The chemical problem at this site is one of mixed character. The target offers aromatic and aliphatic side chains that could be buried under a binder, but sets them among arginines, glutamates and histidines that lose their contact with water if they are covered without a partner. A good binder therefore has to supply greasy surface and well-placed polar groups together, often within a single helical turn. The target is a YpoC-like domain-containing protein from Bacillus, and the sequence shown may be only one domain of it. The binder is a minibinder of 82 residues. Every structure and every outcome described here is computed by a prediction model, and none has been tested in the laboratory.

Target sequence: MDSNRGVPGELNNPFFLTTEAGISEERKGNEMQIFPLFYYDWAFYSNIEALKPWEDPAQYVPLLFAEWKRLKDGLVQLFENRNPGSAEMPMKKGIGLFVEGLFWTNGQPAVVSSLDHAENLAIKPVNLRERLEFIMNRPTLYHSFIQLSELMTELEKAFMKQMMLRKKRDVK

Starting binder sequence: MMTKKEKLEKKYEDFEEFLEDVFDELGGDIDEDLEDEIELFAYYMKENIENAKDDEELNFLGRILRRYVRRLRRLLRRFRRR

Backbone model:
Amino acid sequence: MDSNRGVPGELNNPFFLTTEAGISEERKGNEMQIFPLFYYDWAFYSNIEALKPWEDPAQYVPLLFAEWKRLKDGLVQLFENRNPGSAEMPMKKGIGLFVEGLFWTNGQPAVVSSLDHAENLAIKPVNLRERLEFIMNRPTLYHSFIQLSELMTELEKAFMKQMMLRKKRDVK
Amino acid sequence: MMTKKEKLEKKYEDFEEFLEDVFDELGGDIDEDLEDEIELFAYYMKENIENAKDDEELNFLGRILRRYVRRLRRLLRRFRRR
């Protein structure tokens, strides 16, 4: 709480504020950095010049899905080894990737101060508020991991449908 | 009157009996990855019910369990048609 002062109100959620620490290294080339979570959203709300991935989700959202696949493989191993206590950090990272991907798919920077903002989005998984609330309240449960995995799959399908619909319009 | 936790524990016991039927019926035809998934699901469902913080969490776990049972019943129906 005290170490989180100065965070833009839109990103002021204690759940995410302990997932990353330290200063990011210089980014190579034109690649988007995945971590720390909400870096580009933070820059936007702070009026700092940076990439705006939500303006081109077709290019940037897939990078979040790719990182989730890496995290998912590690999480599978943790649960198979009966080590759910070690799942907290990778689950928080995965939930953050989901939330970033959700908002960016909808063409806007993330707003995580309340789950109401996510619930009002046009493109979202069914029962989003209940499911997201559960996994954020109990991030180390196996069934929270399963819910996050399902949310990610549902988001990816919705994202792909949205990109296909935009492609059809642009071909005219 | 049974609490929500006691009701869900009863449903979990029924689920364990159902799993015995699933494994007996599918036998050696069950995919190894599916068998591992089922065992992991069952293991953590029991733990999560035991450690649930409130009735809202128990309700959510109950919905997860019911959905999983329906998925397995559909699998058995497909197997029986073969």

Two binder helices and the loop between them make the modelled interface. On helix 2, the binder's L40 rests against the target's F79, E80 and Y142, and Y44 touches F79 and Y142 while its side chain hydrogen-bonds to the backbone of F79. Y43 covers the target's R82, F41 and M45 meet H143, and N48 sits by L141 and H143. In the loop, the binder's K53 lies close to the target's R138, a like charge. On helix 3, E57 forms a salt bridge with the target's R138, R63 with E130 and R67 with E150, while F60 lies among E130, R131, F134 and Q147, and I64 touches H143. Each round below changes one or two binder residues in the running best, which at first is this starting design.

The first round combines L40F + N48D, both on helix 2. The pair is predicted to be tolerated, with no clear change in either direction, and the running best stays as it was. F40 keeps its contact with the target's E80 but loses F79 and Y142. D48 still touches L141 and H143, and its side chain gains a hydrogen bond to the backbone of H143. Perhaps the lost hydrophobic contact and the new polar one offset each other, but the pair cannot show what either mutation does alone.

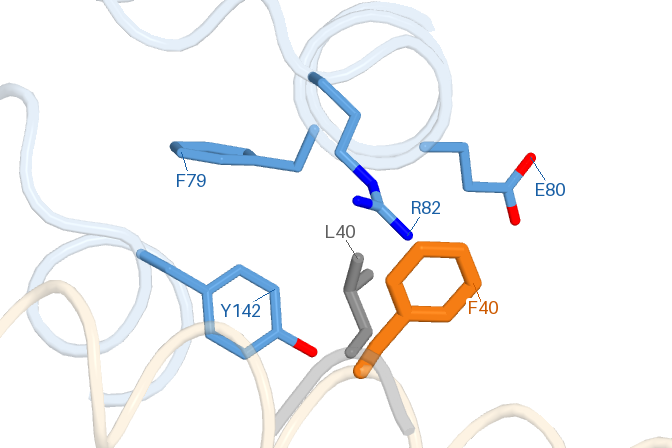
L40F in the binder, with the old side chain in gray, the new one in orange and the target's F79, E80, R82 and Y142 in blue. Only one of the repeated predictions is pictured each time, with dashes for its possible hydrogen bonds; the description keeps to bonds found in a majority of the models.

The next round moves to helix 3 with E57K + I64V. In silico, this pair underperforms the running best by a wide margin and is not carried forward. Before the change, E57 pairs with the target's R138 and also touches F134, while I64 touches H143. Afterwards the model no longer places either new side chain with confidence. A likely factor is charge, since K57 would bring a positive group towards the positive R138. I64V also trims a hydrophobic side chain, however, and the two effects are not separated.

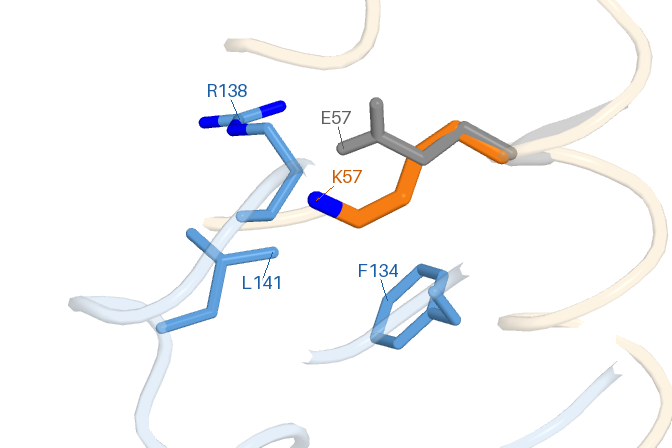
E57K in the binder, laid onto the earlier design's pose, near the target's F134, R138 and L141.

F60W exchanges one aromatic residue for a larger one in the middle of helix 3. The predicted effect is neutral, and the running best keeps F60. The original side chain touches the target's E130, R131, F134 and Q147, whereas W60 holds on to only F134 and Q147. That the prediction barely moves suggests that an aromatic group against F134 and Q147 is the part that matters here.

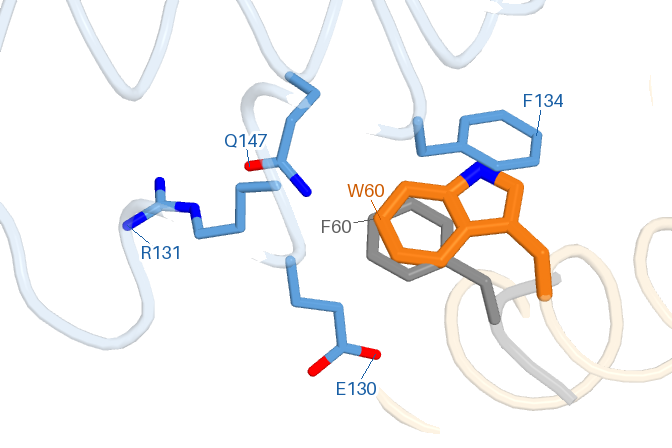
F60W in the binder, beside the target's E130, R131, F134 and Q147.

N48M replaces a polar side chain on helix 2 with a hydrophobic one of greater length. It is predicted to be strongly damaging, and N48 is retained. The asparagine lies against the target's L141 and H143, while the model finds no dependable position for M48. The probable reason is polarity: methionine can touch L141 but cannot offer the hydrogen bonds that a polar side chain could make beside H143.

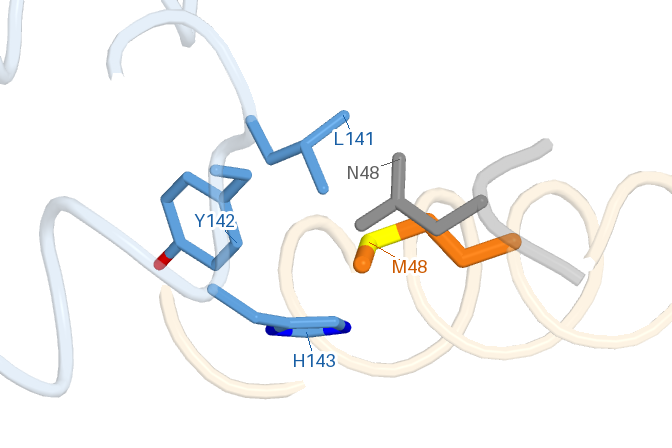
N48M in the binder, near the target's L141, Y142 and H143.

Y44W keeps an aromatic ring on helix 2 but changes its size and its polar group. The mutant is a far poorer predicted binder, so Y44 stays. The tyrosine touches the target's F79 and Y142 and hydrogen-bonds through its side chain to the backbone of F79. With tryptophan, the placement becomes uncertain. One plausible cause is the loss of the tyrosine hydroxyl, which the larger ring system does not replace.

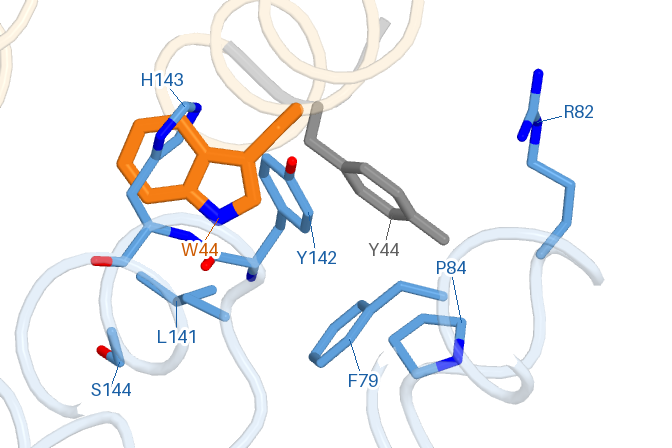
Y44W in the binder, laid onto the earlier design's pose, with the target's F79, R82, P84, L141, Y142, H143 and S144.

L40E puts a negative charge where helix 2 had a leucine. This is predicted to diminish binding severely, and the running best is unchanged. L40 nestles against the target's F79, E80 and Y142, but E40 has no reliable modelled position. The inference is simple: a carboxylate gives up hydrophobic contact with F79 and Y142 and meets a like charge in E80.

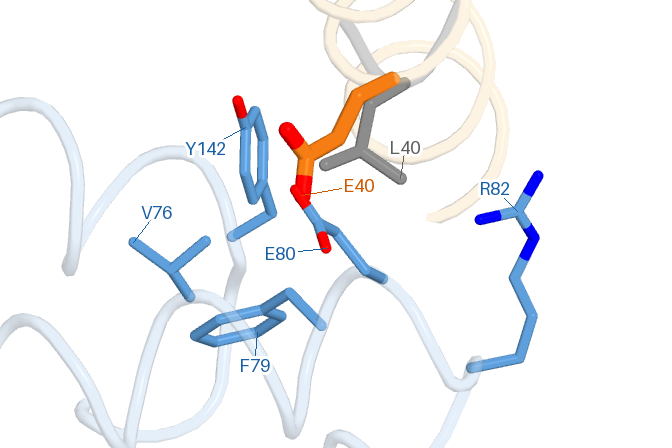
L40E in the binder, laid onto the earlier design's pose, around the target's V76, F79, E80, R82 and Y142.

K53R + I64Y pairs a loop mutation with one on helix 3. Together they outperform the running best in silico, and both are carried forward. R53 behaves much as K53 did, still positive and still against the target's R138. Y64 changes more: beyond H143 it now reaches I146, Q147 and E150, with hydrogen bonds to the last two. Nearby, F60 gives up E130 and R131 but meets H143, and the backbone hydrogen bond from M45 to H143 disappears. The larger, partly polar tyrosine seems a natural explanation, yet the gain belongs to the pair as tested.

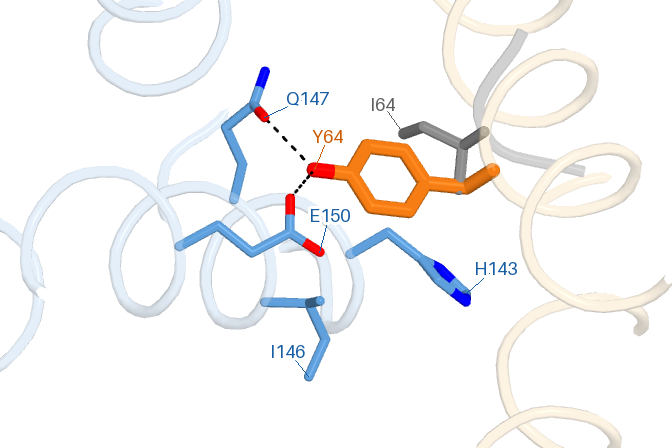
I64Y in the binder, facing the target's H143, I146, Q147 and E150.

Y68Q lies further along helix 3, where the side chain has no lasting contact with the target. The predicted effect is positive, and Q68 joins the running best. Neither the old residue nor the new one makes a steady contact, so the interface does not explain the gain. Glutamine is more polar than tyrosine, which may suit an exposed position better, but that is only a guess.

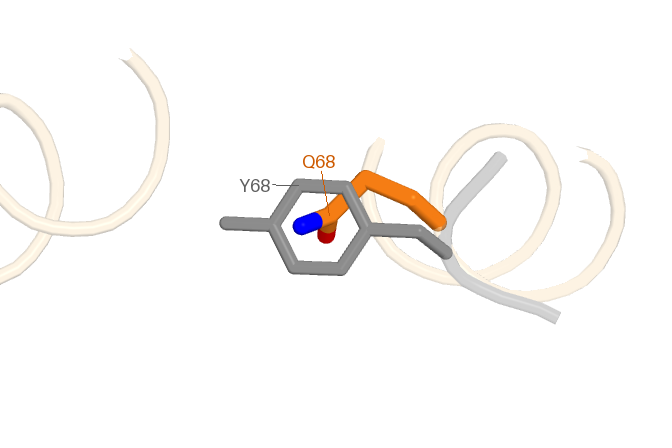
Y68Q in the binder, with no target residue close enough to be drawn.

E37Q + L61M changes one residue at the edge of helix 2 and another on helix 3. The pair is predicted to be badly damaging and is dropped. Residue 37 makes only marginal contact with the target's Y142 in both versions. M61 keeps H143 and adds F134, and the binder's R71 even gains a salt bridge with E150. Against that, Y44 loses P84, E56 loses F134 and Y64 loses its hydrogen bond to Q147. These modest exchanges do not account for so large a drop, and neither mutation can be singled out.

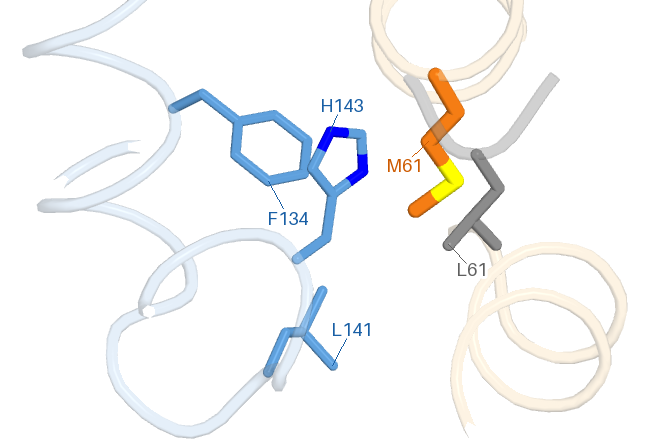
L61M in the binder, with the target's F134, L141 and H143.

Y44F removes a single hydroxyl group from the helix 2 tyrosine. Binding is predicted to be much weaker, and Y44 remains. In the running best this tyrosine touches the target's F79, P84 and Y142 and hydrogen-bonds to the backbone of F79. F44 keeps the ring but has no well-defined placement. Since both F and W lack the hydroxyl and both do badly, its hydrogen bond is the likeliest common factor.

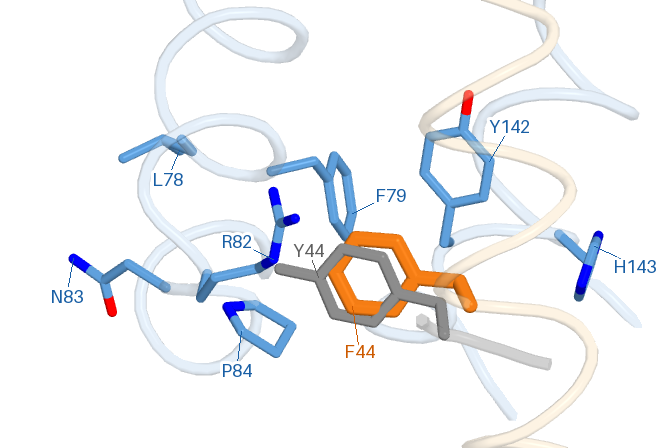
Y44F in the binder, amid the target's L78, F79, R82, N83, P84, Y142 and H143.

Y43E offers a negative charge to the target's positive R82. Even so, it is a far poorer predicted binder, and Y43 is kept. The tyrosine lies against R82, whereas the model does not settle on a position for E43. Opposite charge alone evidently does not secure this spot in the model, perhaps because the broad aromatic surface has gone.

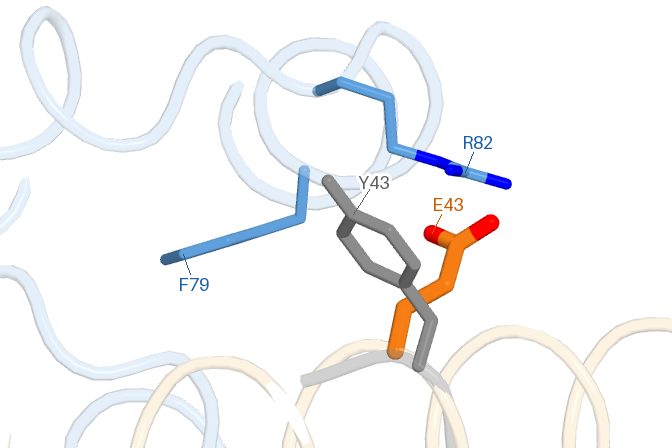
Y43E in the binder, laid onto the earlier design's pose, near the target's F79 and R82.

R63P places a proline within helix 3. The change underperforms in silico, by a clear but not extreme margin, and R63 stays. The arginine's salt bridge with the target's E130 is lost, and P63 makes no steady contact in its place. Proline also tends to disrupt helices, so this result cannot say how much the salt bridge is worth by itself.

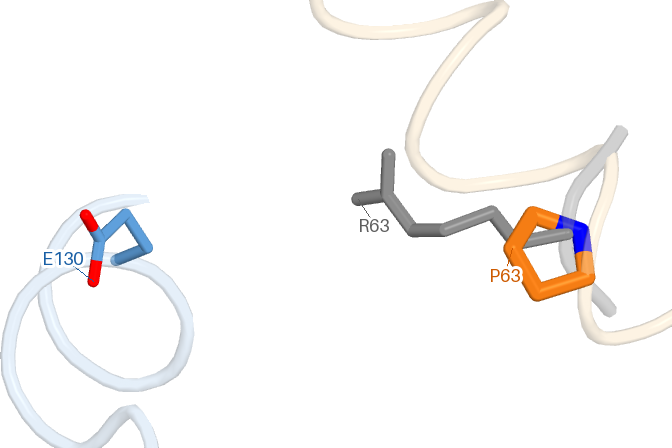
R63P in the binder, opposite the target's E130.

N48E returns to the polar position on helix 2, this time with a longer, charged side chain. It is predicted to boost binding, and E48 enters the running best. In the current model N48 touches only the target's L141. E48 touches L141 and Y142, and its side chain hydrogen-bonds to the backbone of Y142 and to H143. The added length and charge probably let it satisfy polar groups that asparagine leaves unpaired.

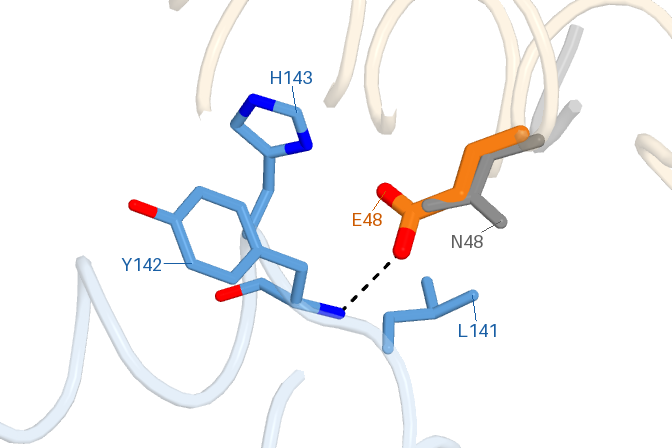
N48E in the binder, by the target's L141, Y142 and H143.

E48M + L61Y alters both helices at once. The prediction is strongly negative, and the running best keeps E48 and L61. M48 touches only the target's H143, losing both hydrogen bonds. Y61 trades H143 for F134. Elsewhere, the salt bridge from the binder's D54 to R138 vanishes, as does the Y64 hydrogen bond to E150. The loss of polar pairing at 48 is a reasonable suspect, in line with N48M, but the share due to L61Y is unknown.

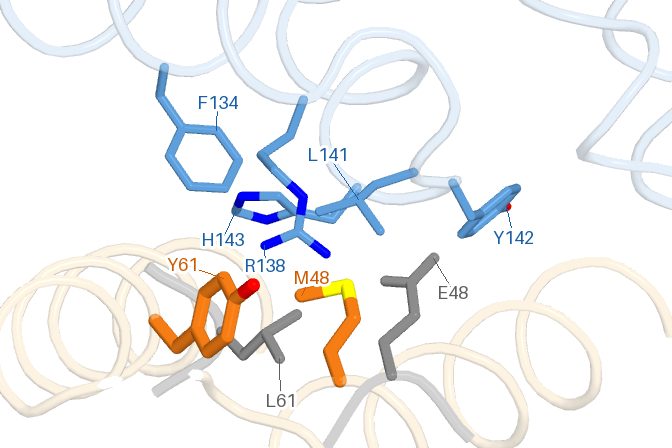
E48M and L61Y in the binder, with the target's F134, R138, L141, Y142 and H143.

Y43E is now tried again, in the improved background. Once more it is predicted to be severely damaging, and Y43 is retained. This time the model does place E43, in a salt bridge with the target's R82, and F41 gains contact with Y142. The outcome is no kinder for it, which supports the view that the aromatic surface of tyrosine counts for more here than a matching charge.

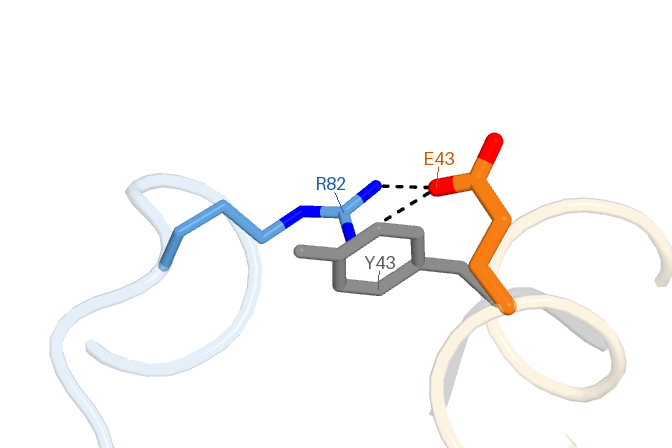
Y43E in the binder, in the later background, facing the target's R82.

E48D shortens the helix 2 acid by one carbon while keeping its charge. It is a poorer predicted binder than the running best, by a plain margin, and E48 stays. D48 still touches the target's L141 and hydrogen-bonds to H143, but it loses Y142 and the bond to that residue's backbone. The D54 salt bridge with R138 goes as well. The shorter reach is the likely cause.

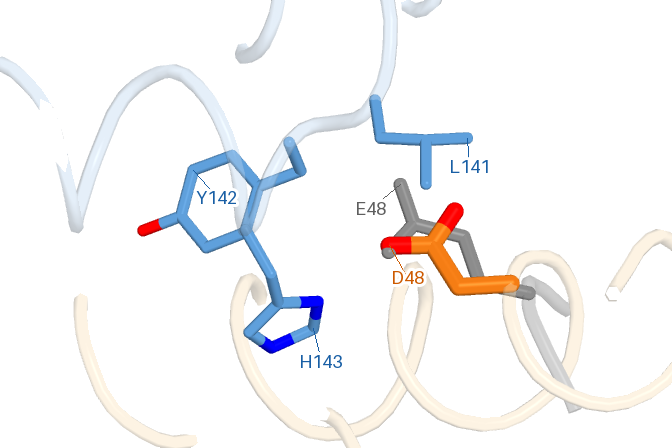
E48D in the binder, near the target's L141, Y142 and H143.

The best design overall therefore carries K53R, I64Y, Y68Q and N48E, and it is predicted to be a far better binder than the starting design.

Final binder sequence: MMTKKEKLEKKYEDFEEFLEDVFDELGGDIDEDLEDEIELFAYYMKEEIENARDDEELNFLGRYLRRQVRRLRRLLRRFRRR

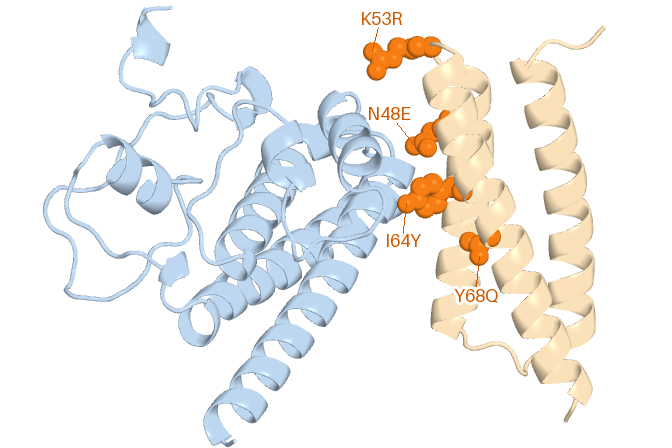
The whole final complex, with the target in pale blue, the binder in pale orange and the side chains that differ from the start as orange spheres.

Taken together, the predictions favor a binder that matches this target's mixed surface position by position. On helix 2, position 40 wants a hydrophobic side chain against the target's F79 and Y142, and an acid there should be avoided. Position 43 wants tyrosine over R82, since glutamate fails even when it forms a salt bridge. Position 44 wants tyrosine specifically, with both its ring and its hydroxyl. Position 48 wants a polar side chain, best of all glutamate, which reaches Y142 and H143; aspartate is a weaker choice and methionine a poor one.

On helix 3, position 60 accepts either phenylalanine or tryptophan against F134 and Q147. Position 64 appears to favor tyrosine, which reaches Q147 and E150, although it was tested only alongside K53R. An acid at 57 suits R138, and a lysine there is best avoided, though that evidence comes from a pair. Arginine at 63 pairs with E130, and proline is a poor substitute. Leucine at 61 is the cautious choice, because both replacements did badly, each with a partner mutation. Finally, Y68Q is a reminder that a residue away from the interface can shift a prediction for reasons the contacts do not reveal.